The target, an excisionase family DNA-binding protein from Streptomyces (possibly one domain of it): MTDPTPELWTRDDIATHLGIAPGSVRRWISRHQVPRVDFVEVAGRPMARYRAADVRTAAASAPGRGARTDRPRA
The starting binder, a nanobody of 119 residues: QVQLVESGGGLVQAGGSLRLSCAASGSAFSDGTGGWYRQAPGKQRELVATIFFEDETYYADSVKGRFTISRDNAKNTVYLQMNSLKPEDTAVYYCRHFIDYDDDYHQYWGQGTQVTVSS

Backbone model:
């Protein structure tokens, strides 16, 4: 029996999944309140890692959906 | 242009404390990411601590609990408080600043300040 190991994404993985610039990832993460799992050192810099499932869940709740409903109700 | 000026290094006995300062001009630490690195003779430069624009911090395991990185936005200065110093902490300490954390073209280094911890 083998328990699944959570898939962890770094900045570049997240940028690729979302189709955004890597420099936008930390602001996106902050806006969507995605919890950090840990840090790893990449090229002499601490790069945060996140659960891929949490990123996918946050992306499915993208804020633009509500903002594009601009028709007044009454 | 960005200039980083480190200060606060020196000679201290083991168990002592020092506070390093890194004053920036040309860019604000509050908008970017600041960091401290160190290089001992014959060793590779290593990350010590980082403070991000949202004030999240990161420490190398070797200094966690002993060193504290902080920022004073009014003085545009990043600090490294080093307590319980050990001879293994002897190195040249460098300040680093990223205007945009993912953009290697907009990163800067200070000149380095020597920290020597005697046994």
């Amino acid at each position: 029996m083998t328990d699944p190991t959570p898939e962890l994404w770094t900045r570049d993985d997240i940028a690729t999944h979302l189709g955004i610039a890597p420099g936008s990832v930390r602001r996106w993460i902050s806006r969507h309140q995605v919890p950090r799992v840990d840090f790893v050192e990449v090229a002499g810099r601490p790069m945060a890692r996140y659960r891929a499932a949490d990123v996918r869940t946050a992306a499915a709740s993208a804020p633009g959906r509500g903002a594009r409903t601009d028709r007044p109700r009454a | 242009q960005v200039q980083l000026v480190e200060s606060g290094g020196g000679l201290v006995q083991a168990g002592g404390s020092l506070r390093l300062s890194c004053a920036a001009s040309g860019s604000a630490f509050s908008d970017g990411t600041g960091g401290w690195y160190r290089q001992a003779p014959g060793k590779q430069r290593e990350l010590v601590a980082t403070i991000f624009f949202e004030d999240e911090t990161y420490y190398a395991d070797s200094v966690k609990g002993r060193f504290t990185i902080s920022r004073d936005n009014a003085k545009n200065t990043v600090y490294l408080q080093m307590n319980s110093l050990k001879p293994e902490d002897t190195a040249v300490y460098y300040c680093r600043h990223f205007i945009d954390y993912d953009d290697d073209y907009h990163q800067y280094w200070g000149q380095g300040t020597q920290v020597t911890v005697s046994s």

Proteins of this family are small DNA-binding proteins. The site on the target was rich in arginine: Arg11, Arg26 and Arg27 lay in helices with Gly23, Ser24 and Ser30, Arg45 lay in a strand, and Arg36 in a loop beside the strands. Phe39 and Pro46 gave the strand side a small nonpolar patch, with Glu41 and Gly44 close by. Residues in both chains are numbered sequentially, not by an antibody scheme. Nothing here was measured in a laboratory: the structures were modelled, and each effect was called from a structure prediction model's own score for the interface.

The first mutant carried one substitution, E54D, in CDR2 of the nanobody. What Glu54 touched could not be said, because the starting binder had not been placed reliably on the target. Bottom line on E54D: improved binding, as predicted. The model now settled on a pose in which the binder's Asp54 formed a salt bridge with the target's Arg26. An acid suits a basic patch, and the shorter one may simply have fitted better. E54D was carried forward.

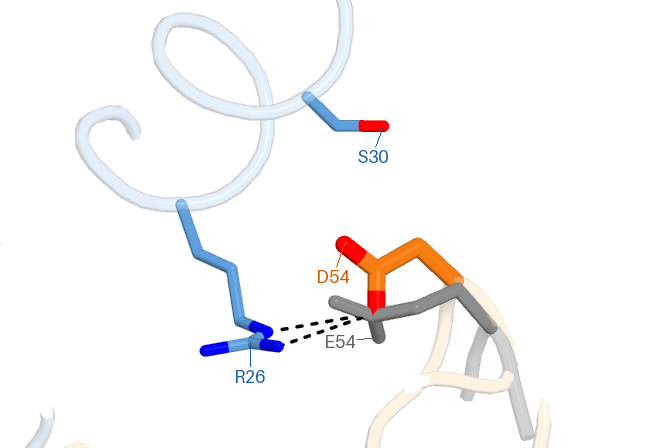
E54D, with the old side chain in gray, the new one in orange and the target's Arg26 and Ser30 in blue. Only one of the repeated predictions is pictured each time, with dashes for its possible hydrogen bonds; a bond that most other predictions lack is treated as absent in the text.

The next mutant combined E56D in CDR2 with F98Y in CDR3. In the parent sequence, Glu56 formed salt bridges with the target's Arg26 and Arg36 and lay against both, as well as Phe39; Phe98 packed against Arg45. Computed for E56D with F98Y: much tighter binding to the target. Asp56 kept both salt bridges but now packed only against Arg36, while Tyr98 stayed on Arg45. These contacts hardly account for so large a gain, and the pair was not separated. Both substitutions joined E54D in the parent sequence.

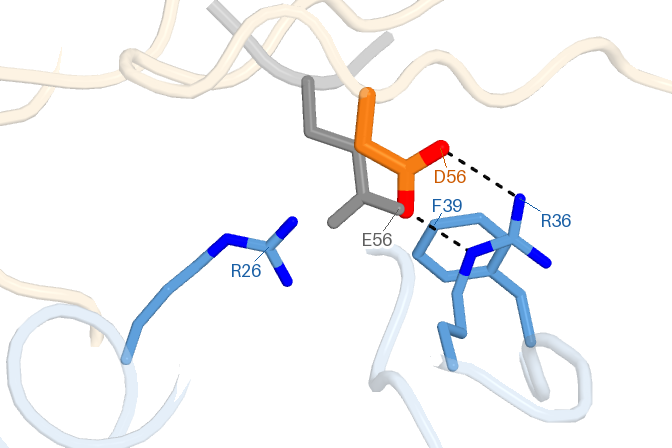
E56D beside the target's Arg26, Arg36 and Phe39.

Y101E came next, in CDR3, where the binder's Tyr101 only grazed the target's Arg11. The Y101E variant's affinity probably stayed level with that of the parent sequence, which was kept. The new Glu101 was modelled in a salt bridge with Arg11, and its backbone hydrogen-bonded to Arg45. The charges matched well, but the contacts do not show why this brought no predicted gain.

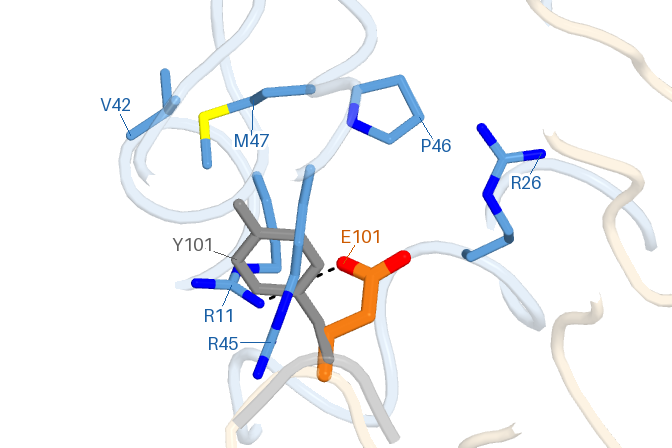
Y101E, drawn with target residues including Arg11 and Arg45.

A four-part mutant followed: T57R in CDR2, with R96L, Y98F and Y101P in CDR3. Thr57 sat at the edge of the target's Arg36 and Phe39, Arg96 packed against Arg45 despite their like charges, Tyr98 also lay on Arg45, and Tyr101 brushed Arg11. Bottom line on the four together: poorer binding, by the model's estimate. Leu96 made no lasting contact with the target. Arg57 did no more than Thr57 had, Phe98 still covered Arg45, and the backbone of Pro101 hydrogen-bonded to Arg45. Elsewhere, Asp54 gained packing on Ser30, and Tyr58 a hydrogen bond to Glu41 and packing against it. Losing the long Arg96 side chain from Arg45 may have outweighed these gains, though the set does not isolate it.

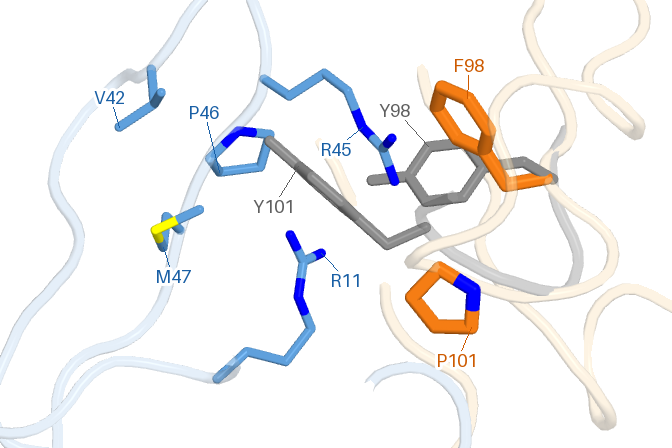
Y98F and Y101P, drawn with target residues including Arg11 and Arg45.

D102N changed a CDR3 residue of the parent sequence that had no steady contact with the target. Computed for D102N: much weaker binding to the target. The model lost its reliable placement of the nanobody, so no new contacts can be described. The old contacts do not explain the fall; removing a negative charge opposite so basic a surface is one possible reason.

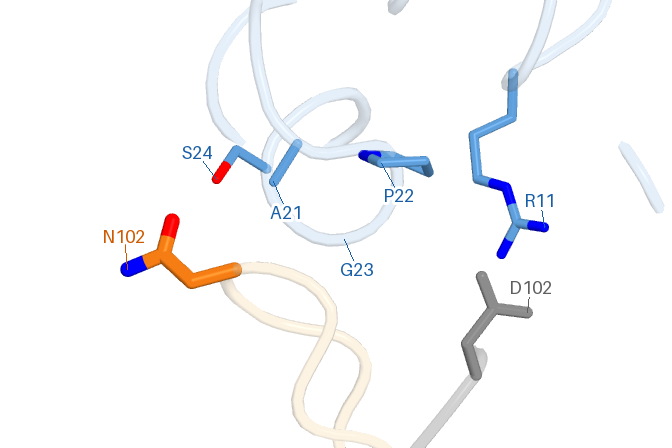
D102N, laid onto the earlier design's pose, with target residues including Arg11, Gly23 and Ser24.

Another mutant paired Y101E with Y105F, both in CDR3. In the parent sequence Tyr101 only skimmed Arg11, and Tyr105 had no steady target contact. The affinity of the Y101E, Y105F variant probably stayed level with that of the parent sequence. Glu101 again formed a salt bridge with Arg11 and a backbone hydrogen bond to Arg45, while Phe105 was as idle as Tyr105 had been. With no contact at 105 before or after, little change would be expected from that substitution here.

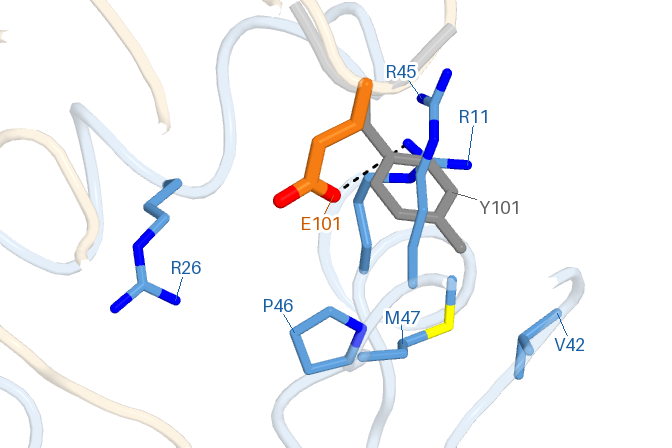
Y101E from the pair with Y105F, drawn with target residues including Arg11 and Arg45.

F52D addressed the middle of CDR2, where the parent's Phe52 packed against the target's Arg26, Phe39 and Pro46. Bottom line on F52D: far poorer binding, as modelled. The complex no longer had a dependable arrangement. Aspartate is small and charged, so it probably could not replace an aromatic ring against Phe39 and Pro46.

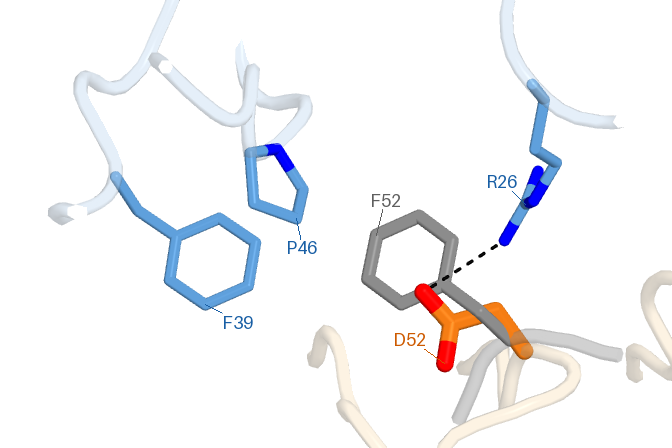
F52D at the target's Arg26, Phe39 and Pro46.

The following mutant held D54Q, D56F and Y58F in CDR2 and Y101Q in CDR3. In the parent sequence Asp54 had a salt bridge with Arg26, Asp56 had salt bridges with Arg26 and Arg36 and packed on the latter, Tyr58 lay on Phe39 and Pro46, and Tyr101 skirted Arg11. Computed for this set: much weaker binding to the target. No trustworthy pose remained. The set removed two acids that had paired with target arginines, a likely cause, although no single substitution can be blamed.

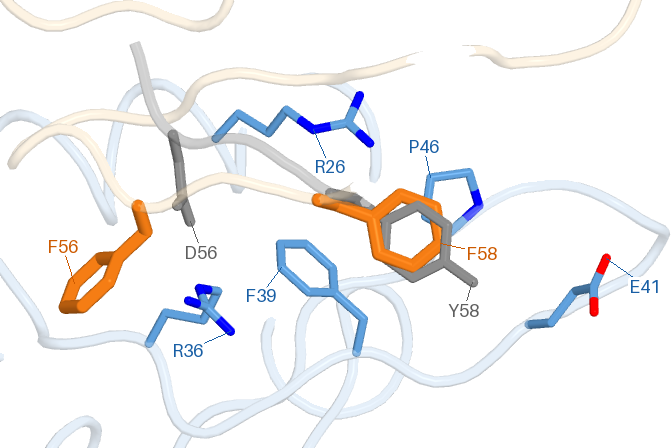
D56F and Y58F near target residues including Arg26, Arg36, Phe39 and Pro46.

T50F put a large ring at a CDR2 position where the parent's Thr50 packed against the target's Pro46. The T50F variant's affinity probably sank far below that of the parent sequence. The model could not place this mutant with any certainty. Phenylalanine is nonpolar enough for proline, so its extra bulk is the likelier problem.

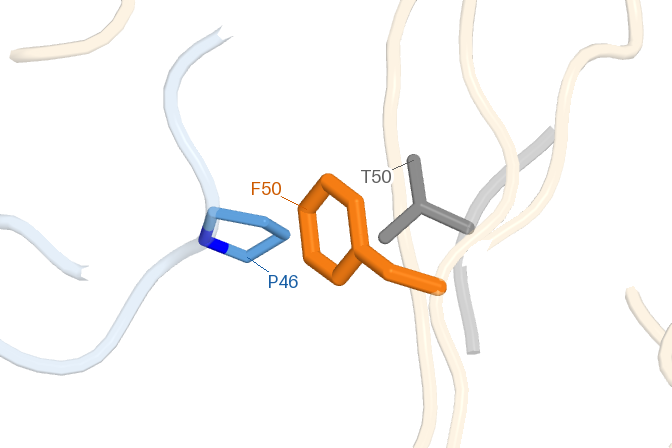
T50F at the target's Pro46.

Another mutant joined G32V in CDR1, F52R in CDR2, and R96K and D100G in CDR3. Gly32 had no steady target contact; Phe52 covered Arg26, Phe39 and Pro46; Arg96 packed on Arg45; and Asp100 just reached Gly23. Bottom line on this combination: far poorer binding, according to the prediction. Again the pose was lost. An arginine at 52 would give up the aromatic ring and bring like charge towards Arg26, but the other three changes may have contributed.

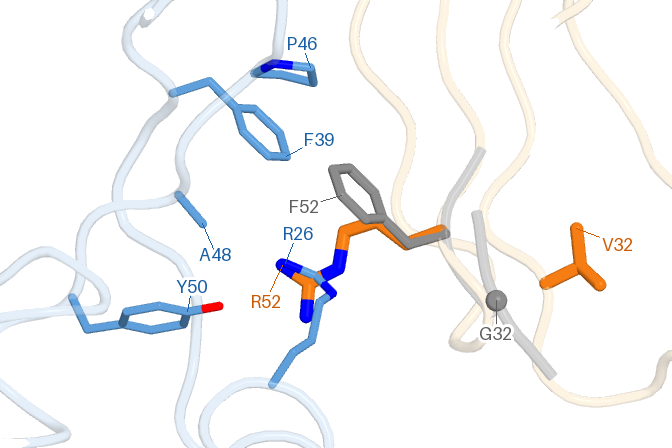
G32V and F52R, laid onto the earlier design's pose, with target residues including Arg26, Phe39 and Pro46.

F52D then returned in company with Y98F, Y101D and Q107D, all three in CDR3. In the parent sequence Phe52 sat on Arg26, Phe39 and Pro46, Tyr98 packed on Arg45, Tyr101 grazed Arg11, and Gln107 came just within reach of Arg45. Computed for the four: much weaker binding to the target. The nanobody had no reliable position. F52D alone had already brought a fall of this kind, so losing the aromatic ring could be enough to explain it; the other three remain unjudged.

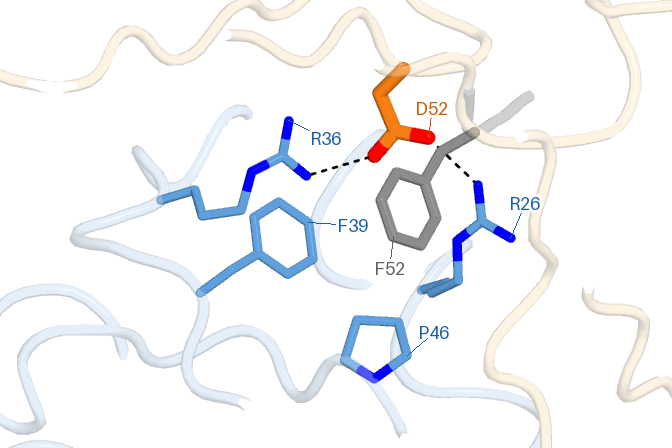
F52D from the set of four, with the target's Arg26, Arg36, Phe39 and Pro46.

D100S and D102W were made together in CDR3. The parent's Asp100 only just met the target's Gly23, and Asp102 had no steady contact. The affinity of the D100S, D102W variant probably sank far below that of the parent sequence. No firm pose survived. The mutant lost two negative charges facing a basic surface, which may have mattered more than the sparse contacts suggest.

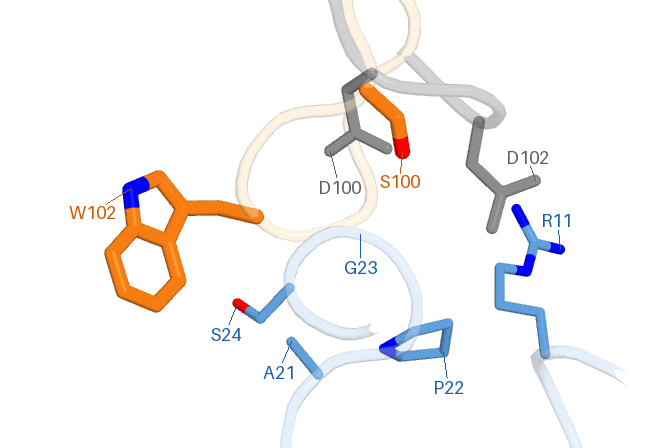
D100S and D102W, laid onto the earlier design's pose, with target residues including Arg11, Gly23 and Ser24.

F52W kept an aromatic side chain at 52, where the parent's Phe52 packed against Arg26, Phe39 and Pro46. Bottom line on F52W: poorer binding, again only as predicted. Trp52 touched the same three target residues, but the binder's Leu47 lost its packing on Glu41. The larger ring system may have fitted less comfortably.

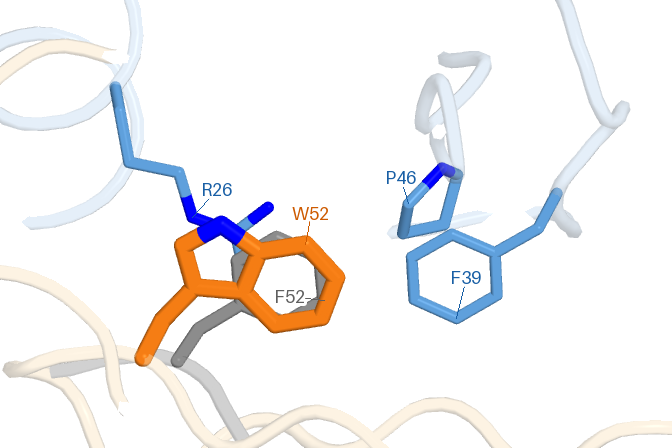
F52W at the target's Arg26, Phe39 and Pro46.

R96D reversed the charge at a CDR3 position where the parent's Arg96 packed on the target's Arg45. Computed for R96D: weaker binding to the target. Asp96 made no steady contact, despite the opposite charge nearby. Tyr105 picked up packing on Arg45, while Leu47 lost its hold on Glu41. Aspartate was probably too short to do the work of arginine's long side chain.

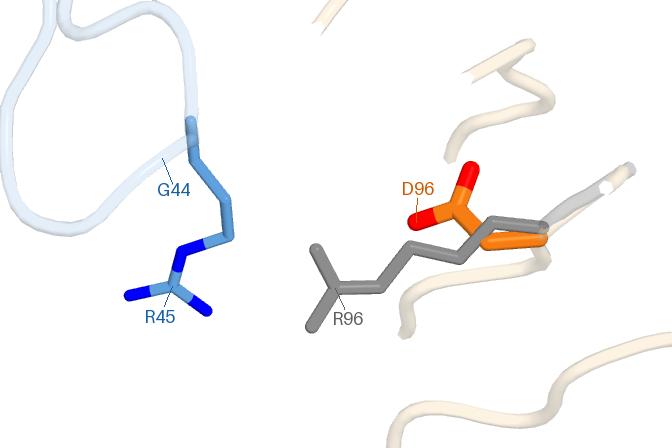
R96D near the target's Gly44 and Arg45.

The next mutant combined A28T in CDR1 with Y101E, D103P and Y105F in CDR3. In the parent sequence Tyr101 barely met Arg11, and Ala28, Asp103 and Tyr105 had no steady target contact. The affinity of this four-part variant probably rose above that of the parent sequence. Glu101 now packed against Arg27 and formed a salt bridge with it, and Phe105 lay on Arg45. Asp100 gained a salt bridge with Arg45, and Asp54 packing on Ser30. Thr28 and Pro103 still touched nothing steadily. The extra pairing of acids with arginines probably helped. Y101E with Y105F had been neutral, so the gain appeared only once A28T and D103P were present, but neither was tested alone. All four were carried forward.

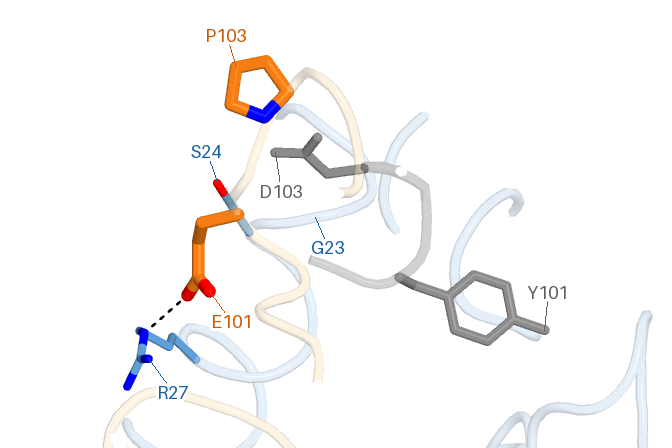
Y101E and D103P, with the old binder laid onto the new pose, near the target's Gly23, Ser24 and Arg27.

D56I was made on this new parent sequence, in which Asp56 formed salt bridges with Arg26 and Arg36 and packed on Arg36. Bottom line on D56I: far poorer binding, in the model's view. The confident pose disappeared. Isoleucine has no charge to offer two arginines, which probably explains the loss.

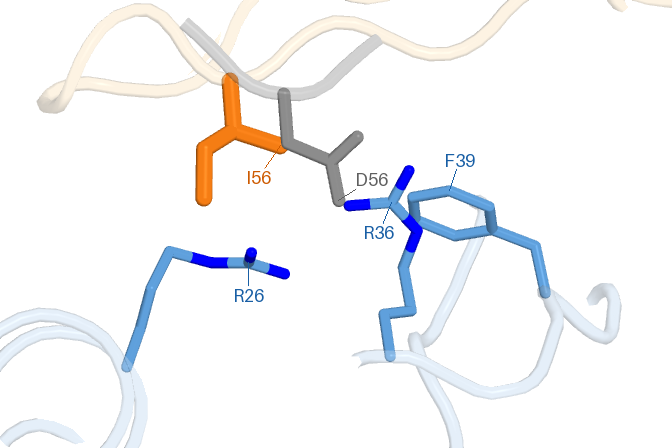
D56I beside the target's Arg26, Arg36 and Phe39.

The best design overall was therefore the parent of D56I, carrying E54D, E56D, F98Y, A28T, Y101E, D103P and Y105F, and predicted to bind far better than the starting nanobody: QVQLVESGGGLVQAGGSLRLSCAASGSTFSDGTGGWYRQAPGKQRELVATIFFDDDTYYADSVKGRFTISRDNAKNTVYLQMNSLKPEDTAVYYCRHYIDEDPDFHQYWGQGTQVTVSS

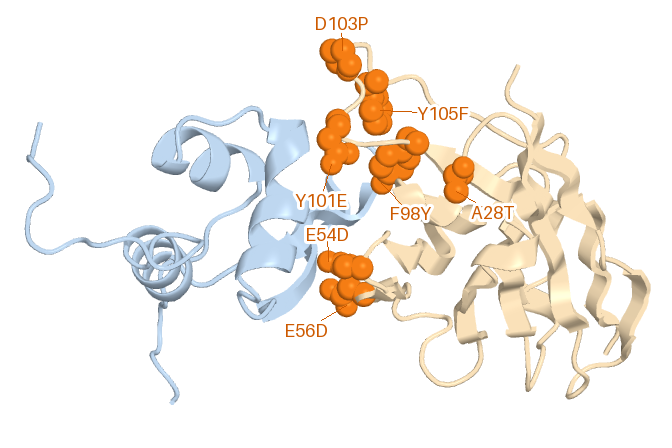
The whole final complex, with the target in pale blue, the binder in pale orange and the side chains that differ from the start as orange spheres.

The predictions favor a binder that sets acids against this target's arginines and an aromatic ring on its nonpolar patch. In CDR2, position 56 needs an acid for Arg26 and Arg36: isoleucine alone cost the pose. Aspartate is favored at 54, facing Arg26. Position 52 wants phenylalanine over Arg26, Phe39 and Pro46; aspartate failed badly there, and even tryptophan was predicted to be worse. Position 50, against Pro46, should stay small.

In CDR3, arginine is favored at 96, where its side chain packs on Arg45 and, in the final model, hydrogen-bonds to the backbone of Gly44. An aromatic residue at 98 also covers Arg45, though tyrosine's advantage over phenylalanine was never isolated. Aspartate is worth keeping at 102 despite its lack of contact, and probably at 100, which was changed only in company. Glutamate at 101 was neutral by itself and useful, if at all, only alongside other changes; the same caution applies to phenylalanine at 105. What to avoid is neutralizing the acids that face the arginines, placing a charge at 52, or adding bulk at 50.